# A helical minibinder against a Streptomyces TetR-like protein

The target is a tetracycline repressor-like C-terminal domain-containing protein from Streptomyces. Its site is a largely helical surface of aliphatic and aromatic side chains bordered by charged ones. The binder has 63 residues in two helices. All structures and outcomes here are computed, and none is measured.

Target sequence: MTDPRQGPLFKALIAAATGDAKTAAALHRFYDIRVREWAPCVRQAVERGEVPEGTDPHEVVRAVSAPLYYHLLISGGRLDEATATRAAEAAVTAARAGVYVTGTGGKPRSA

Starting binder: MPDKLQKQLKFFLKELISIYKLLPEAFDNKDSLADILDEINKKFSKTRKKVFKILAKIDKKIN

Backbone model:
Amino acid sequence: MTDPRQGPLFKALIAAATGDAKTAAALHRFYDIRVREWAPCVRQAVERGEVPEGTDPHEVVRAVSAPLYYHLLISGGRLDEATATRAAEAAVTAARAGVYVTGTGGKPRSA
Amino acid sequence: MPDKLQKQLKFFLKELISIYKLLPEAFDNKDSLADILDEINKKFSKTRKKVFKILAKIDKKIN
Repeated sequence: MTDPRQGPLFKALIAAATGDAKTAAALHRFYDIRVREWAPCVRQAVERGEVPEGTDPHEVVRAVSAPLYYHLLISGGRLDEATATRAAEAAVTAARAGVYVTGTGGKPRSA
Repeated sequence: MPDKLQKQLKFFLKELISIYKLLPEAFDNKDSLADILDEINKKFSKTRKKVFKILAKIDKKIN
């Protein structure tokens, strides 16, 4: 079972980030590091032919993690092995179908 | 078709879940949420090497 404090603490962290520039910067860095570290797994999957050429790796990593944040912020924080399995399967199924293929990339901000 | 990416992304989610287990402990020991995030990032950097070693072992067993 997950610690029942995880959801409320995560909500408090997000709320604090709206009012504190140092917390906002730390949160962005935290998330950016997670995305950047796992994006190569997606790029390698493109090279292996598991997902289409042109797949945006950052979009895939963001997509797989989104159900976790939904559960932490909205659904009361229950997260188990089956939820993780289903989220990974859903993200890969969508990636194989070309949902994350873009001609310009999926993150058009400053790069 | 089983693929390597699905296993890796599942492991990524398990890693995220383990990070969020650190929030209560980090919160109890710190007054600043920014300091909590920085402490988690430091701990997670050390764990990253272990995660990649585990993934490499899984890949060997499958092959």

Each mutant is built on the best design so far, called the template. Changes always refer to binder residues.

## The middle of the two helices

The first mutant is p.Lys21Asp + p.Leu37Ile. In helix 1, Lys21 grazes target Gln6; in helix 2, Leu37 packs against target Leu13, Ala26, Leu27 and Phe30. In this model, the pair leaves binding about the same. Asp21 hydrogen-bonds to target Gln6, and Ile37 keeps leucine's partners, suggesting that either isomer suits this hydrophobic patch.

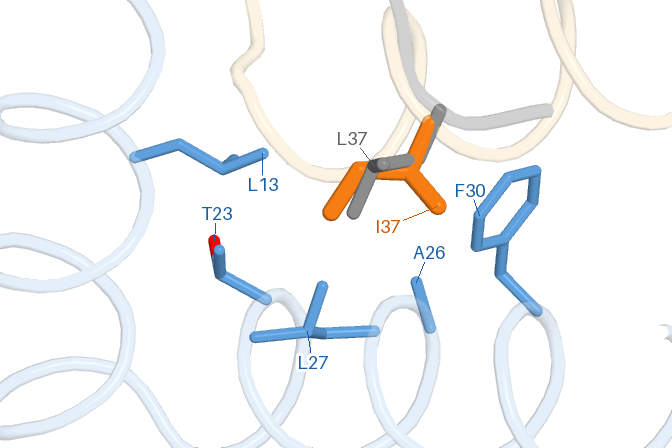
The p.Leu37Ile change beside target Leu13, Ala26, Leu27 and Phe30, with the old side chain gray, the new one orange and target residues blue. Here and below, any dashes link polar atoms that lie close in one sampled model; the text counts only contacts that most of the models share.

In helix 1, p.Phe12Asn + p.Ile19Leu replaces a ring lying against target Trp38, Val61, Val64 and Ser65, and an isoleucine touching target Phe30. The target is predicted to be bound about as well as by the template. Leu19 retains that contact, while Asn12 packs only on target Trp38 but hydrogen-bonds to target Arg34. New polar contacts may offset the lost packing.

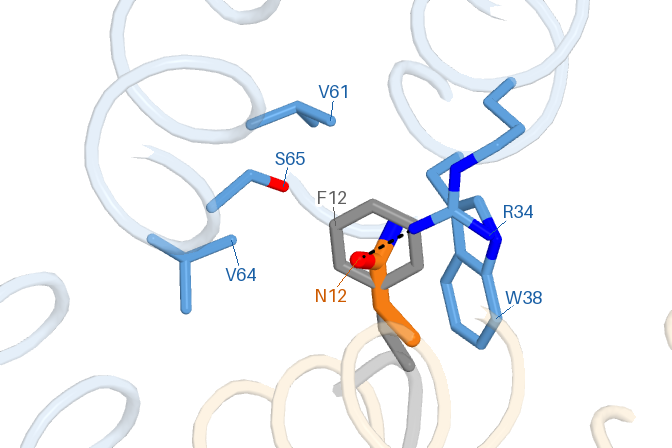
The p.Phe12Asn change with target Arg34, Trp38, Val61, Val64 and Ser65.

The change p.Lys10Leu removes a salt bridge to target Glu81 and a hydrogen bond to target Thr85. If tested, it is expected to come out level with the template. Leu10 packs on target Ala84 instead, so hydrophobic contact may substitute for these polar bonds.

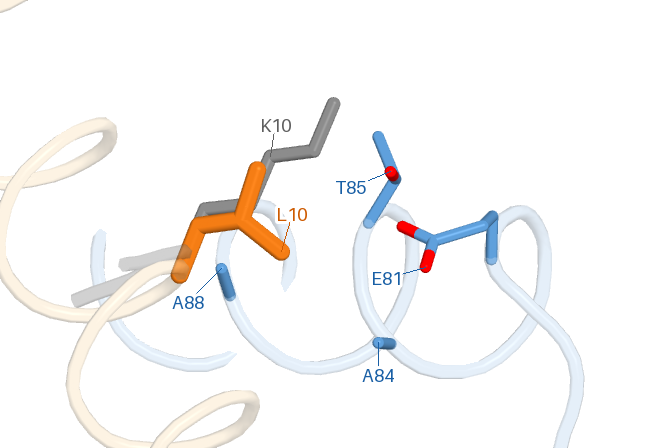
The p.Lys10Leu change with target Glu81, Ala84 and Thr85.

With p.Pro24Ala, helix 1 loses a proline resting on target Asp3, Arg5 and Leu9. The change is computed to be binding-neutral. Ala24 keeps only target Leu9, and contacts shift elsewhere, including a new salt bridge from binder Glu15 to target Arg34. The ring appears dispensable.

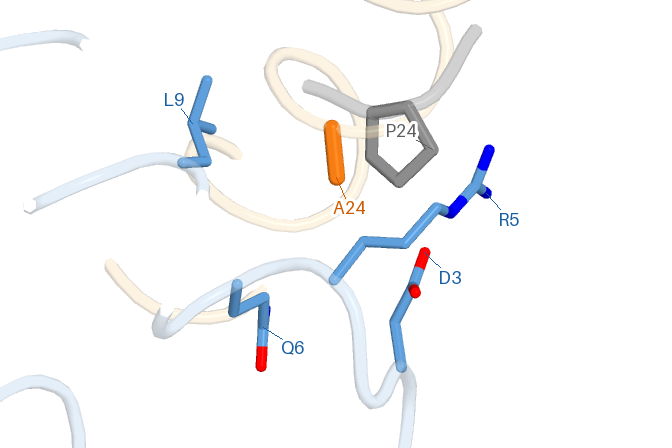
The p.Pro24Ala change with target Asp3, Arg5 and Leu9.

## Helix 1 and the start of helix 2

Next comes p.Gln8Arg + p.Leu13Lys. Gln8 touches target Cys41, and Leu13 sits among target Val64, Ser65, Ala84 and Ala87. With both in place, the modelled binder plausibly binds worse. No reliable pose emerges. Burying lysine's charge in a mostly nonpolar pocket is a likely cause, although Arg8 may contribute.

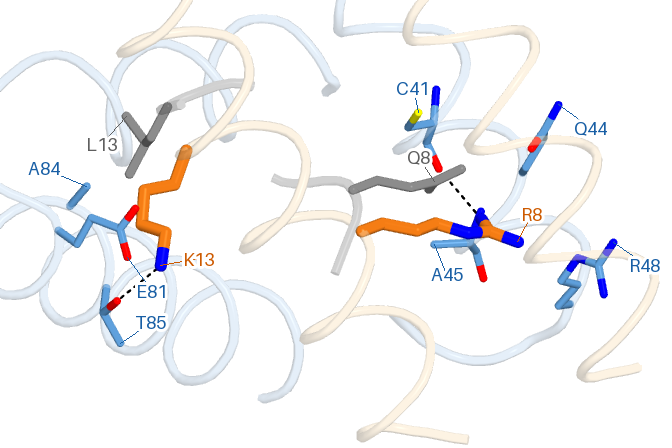
The p.Gln8Arg + p.Leu13Lys changes with target Cys41, Arg48, Glu81 and Ala84.

In p.Tyr20Glu + p.Leu33Pro, the outgoing tyrosine packs on target Phe10, Tyr69 and Leu72 and hydrogen-bonds to target Gln6 and Tyr69. Leu33, early in helix 2, touches target Leu13. The model indicates better binding, and this mutant becomes the template. Glu20 lies against target Gln6 and Leu72, and Pro33 reaches target Thr23 as well as Leu13. Binder Ile19 gains target Phe10, and binder Glu15 pairs with target Arg34. Removing the ring may let helix 1 settle, and proline often suits a helix's first turn, but neither change is isolated.

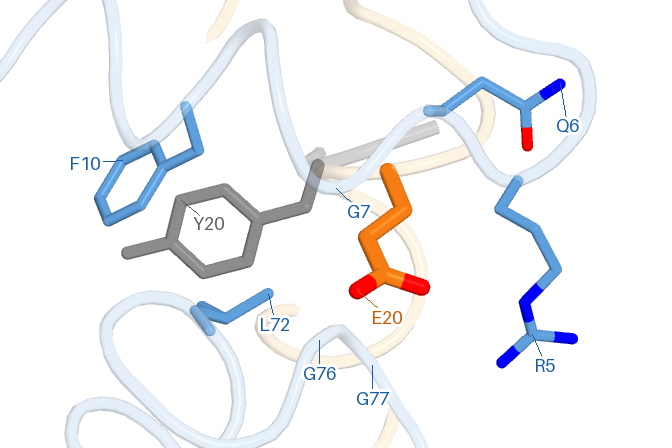
The p.Tyr20Glu change with target Gln6, Phe10 and Leu72.

The mutant p.Phe12Met + p.Leu16Ala alters the ring beside target Trp38 and a leucine now contacting target Ser65 and Tyr69. Predicted binding matches the template's. Met12 covers target Trp38, Val61 and Val64, whereas Ala16 only brushes target Leu68 and Tyr69. Flexible methionine seems an adequate substitute, and bulk at position 16 seems unnecessary.

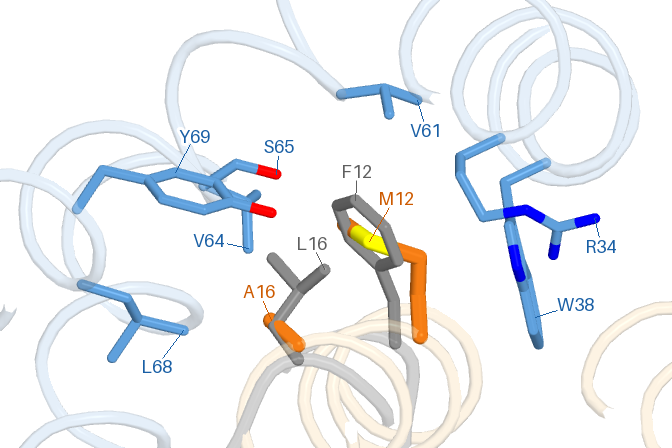
The p.Phe12Met + p.Leu16Ala changes with target Trp38, Val61, Val64, Leu68 and Tyr69.

The change p.Lys14Arg affects another salt bridge to target Glu81. It is expected to finish even with the template. Arg14 preserves the bridge, so either cation appears to serve.

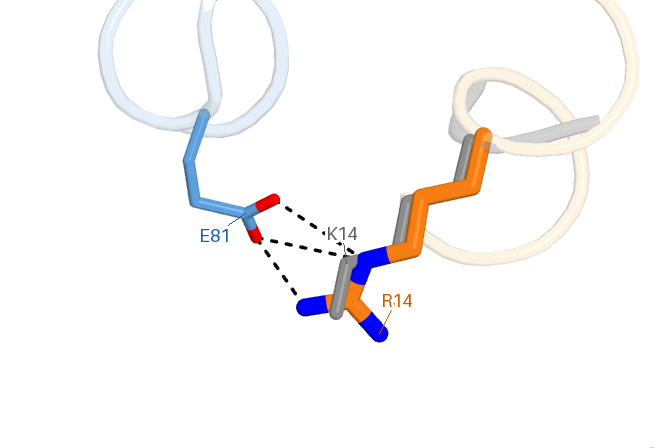
The p.Lys14Arg change with target Glu81.

The pair p.Glu15Gln + p.Leu37Ala involves both helices. Glu15 forms a salt bridge with target Arg34 and a hydrogen bond with target Trp38, while Leu37 covers target Ala26, Leu27 and Phe30. Together the changes are predicted to hinder binding. The complex cannot be modelled with confidence. Glutamine lacks the charge, and alanine probably underfills a patch that accepted isoleucine; either loss could be responsible.

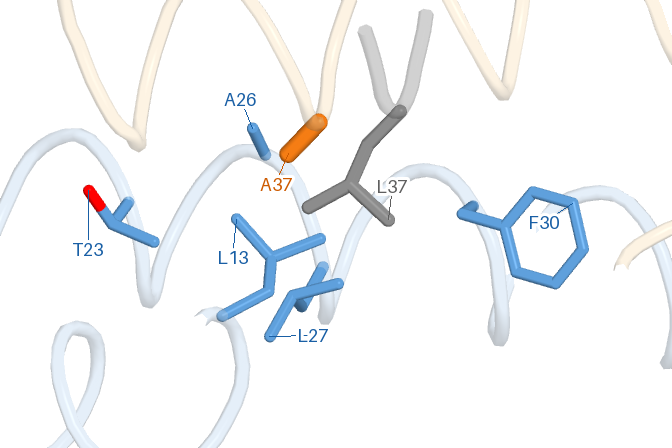
The p.Leu37Ala change with target Ala26, Leu27 and Phe30.

## The centre and ends of helix 1

The change p.Leu13Ala shortens a side chain enclosed by target Val64, Leu68, Ala84, Ala87 and Ala88. The modelled binder plausibly binds better, and the change is carried forward. Ala13 touches only target Ala84, but binder Ile17 gains target Asp80 and Ala84. Leucine may have crowded the pocket, with a methyl group allowing helix 1 a better fit.

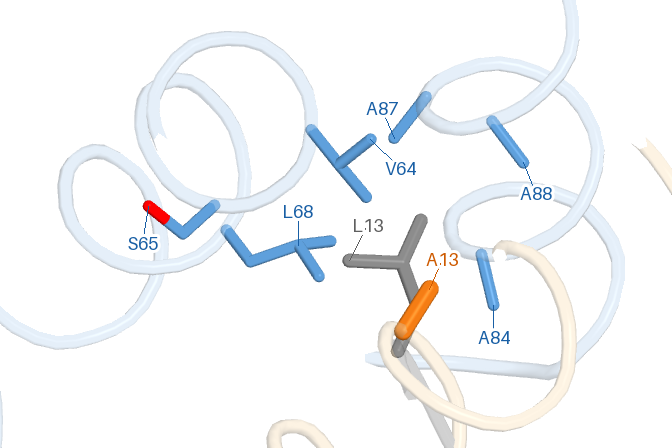
The p.Leu13Ala change with target Val64, Leu68, Ala84, Ala87 and Ala88.

In the amino-terminal loop, p.Pro2Ala replaces a residue with a backbone hydrogen bond to target Arg96. In this model, binding appears no better or worse. Ala2 packs against that arginine instead, suggesting little dependence on the bond.

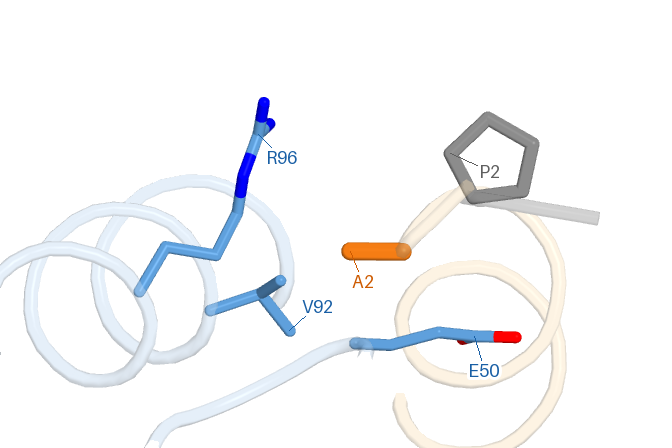
The p.Pro2Ala change with target Glu50, Val92 and Arg96.

The mutant p.Glu20Gln + p.Asp28Leu removes two acids: Glu20 rests on target Gln6 and Leu72, and Asp28 pairs with target Arg5. The target is predicted to be held about as well as before. Gln20 makes only glancing contacts, and Leu28 has no stable partner. Neither charge seems essential.

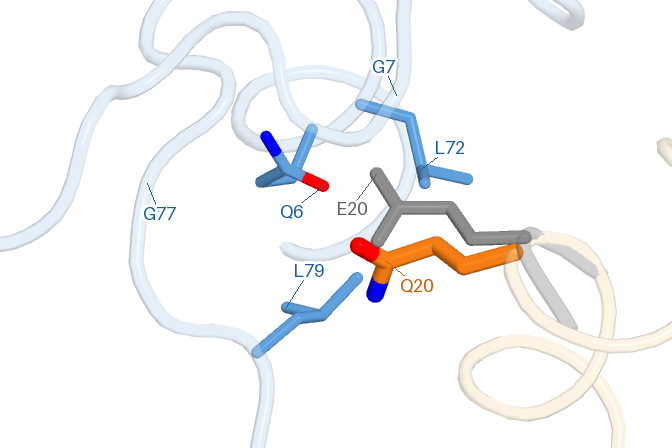
The p.Glu20Gln change with target Gln6, Leu72 and Leu79.

The change p.Leu16Val alters a residue packed on target Ser65, Leu68 and Tyr69. It is expected to come out ahead, and supplies the new template. Val16 keeps target Leu68 and Tyr69, while binder Ile19 gains target Tyr69 and binder Lys10 gains target Ala84. Valine may relieve crowding while preserving packing that alanine largely gave up.

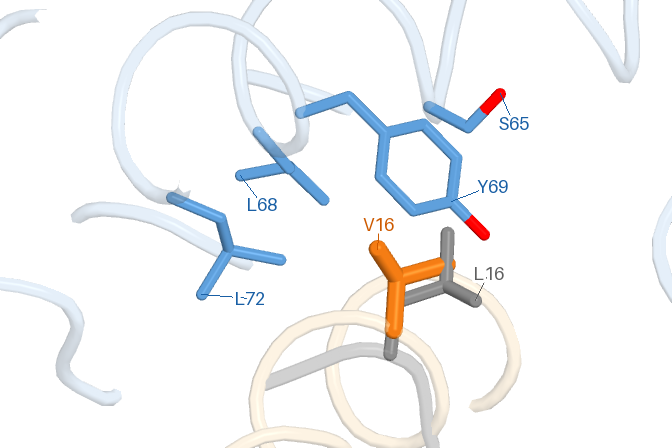
The p.Leu16Val change with target Ser65, Leu68 and Tyr69.

## Helix 2 and its partners

In p.Asp3Thr + p.Phe44Leu, the loop loses an aspartate that pairs with target Arg96 but lies near the like charge of target Glu50. Helix 2 loses a ring against target Phe30 and Arg34. The pair is computed to help binding and is retained. Thr3 packs on target Arg96, Leu44 keeps the ring's partners, and binder Ile36 gains target Leu13, although binder Arg48 nears the like-charged target Arg34. Relief of acidic repulsion could explain the gain, as could a better fit at position 44.

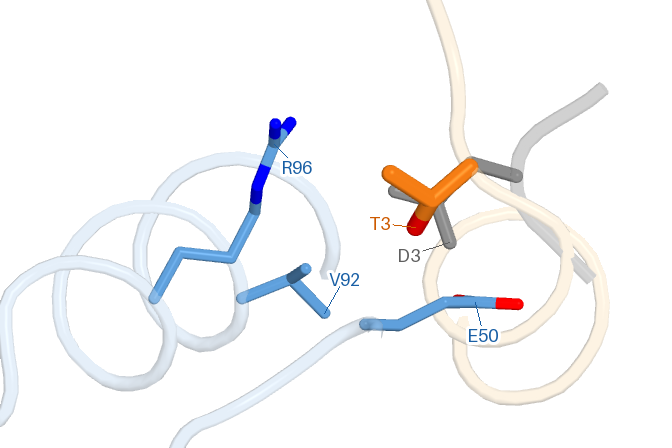
The p.Asp3Thr change with target Glu50, Val92 and Arg96.

The mutant p.Ala13Gly + p.Asn41Gln removes the methyl touching target Ala84 and lengthens an amide that packs on target Phe30 and Ile33 and hydrogen-bonds to target Arg34. The modelled binder plausibly binds the same. Gln41 keeps these contacts and adds a hydrogen bond to the target Phe30 backbone. Gly13 scarcely meets the target, and binder Lys10 loses its salt bridge, so gains and losses may cancel.

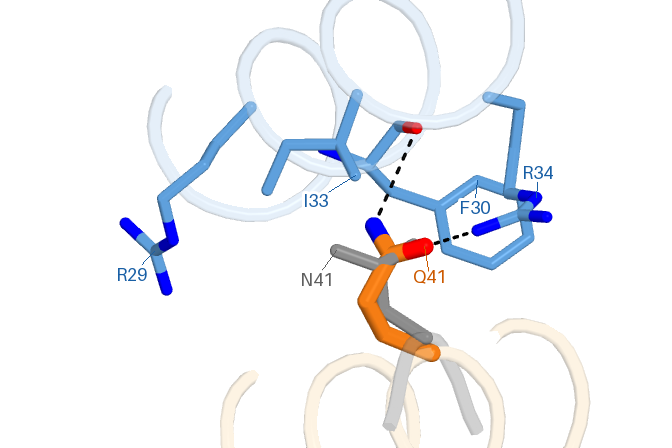
The p.Asn41Gln change with target Phe30, Ile33 and Arg34.

Late in helix 2 lies p.Phe52Met + p.Asp59Glu. Phe52 contacts target Trp38 and Cys41, while Asp59 has no lasting partner. In this model, binding appears to improve, and the mutant becomes the template. Met52 touches only target Trp38, and Glu59 remains free, so the contacts do not explain the gain. Glutamate's greater helix propensity might contribute.

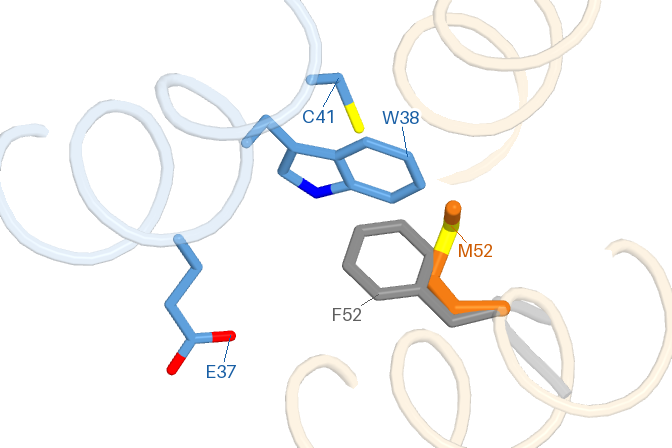
The p.Phe52Met change with target Glu37, Trp38 and Cys41.

The change p.Ile40Phe enlarges a residue packed on target Phe30. The target is predicted to be bound less well than by the template. Phe40 keeps that contact, but binder Ile19 loses it, and binder Glu20 shifts from target Leu72 toward target Pro8, Leu9 and Phe10. The ring probably crowds a surface shared by both helices.

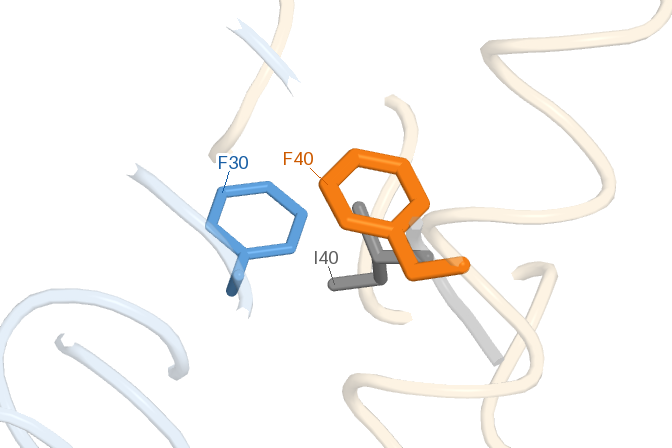
The p.Ile40Phe change with target Phe30.

## The assembled interface

The best design carries p.Asp3Thr + p.Leu13Ala + p.Leu16Val + p.Tyr20Glu + p.Leu33Pro + p.Phe44Leu + p.Phe52Met + p.Asp59Glu. It is predicted to bind far better than the starting binder, with a confidently modelled interface.

Final binder: MPTKLQKQLKFFAKEVISIEKLLPEAFDNKDSPADILDEINKKLSKTRKKVMKILAKIEKKIN

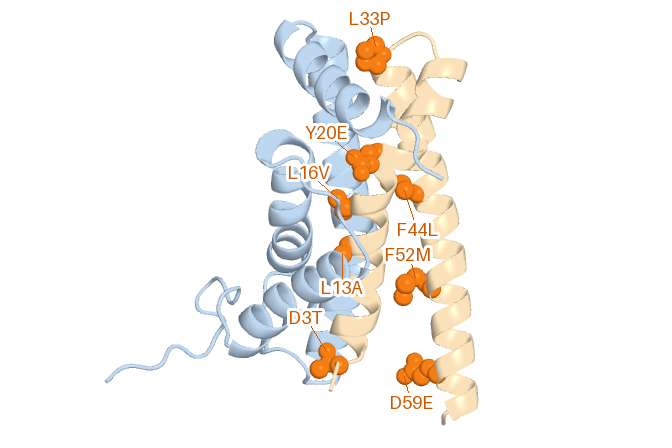
The final complex, with the target pale blue, the binder pale orange and side chains differing from the start as orange spheres.

The predictions favor closely fitting, modestly sized nonpolar side chains. Helix 1 does best with alanine at 13, facing target Ala84, and valine at 16, facing target Leu68 and Tyr69. Around target Phe30, aliphatic residues suit binder positions 19, 37, 40 and 44. Binder Leu5, Leu9 and Leu23 add packing but are never varied, while Phe12 tolerates substitution beside target Trp38.

Among polar contacts, the favored design keeps binder Glu15 and an amide at 41 against target Arg34; the salt bridges from binder positions 10 and 28 appear expendable. Thr3, Glu20, Pro33, Leu44, Met52 and Glu59 of the binder are supported only as members of pairs. The predictions argue against phenylalanine at 40, against lysine at 13 combined with arginine at 8, and against removing the charge at 15 together with the bulk at 37.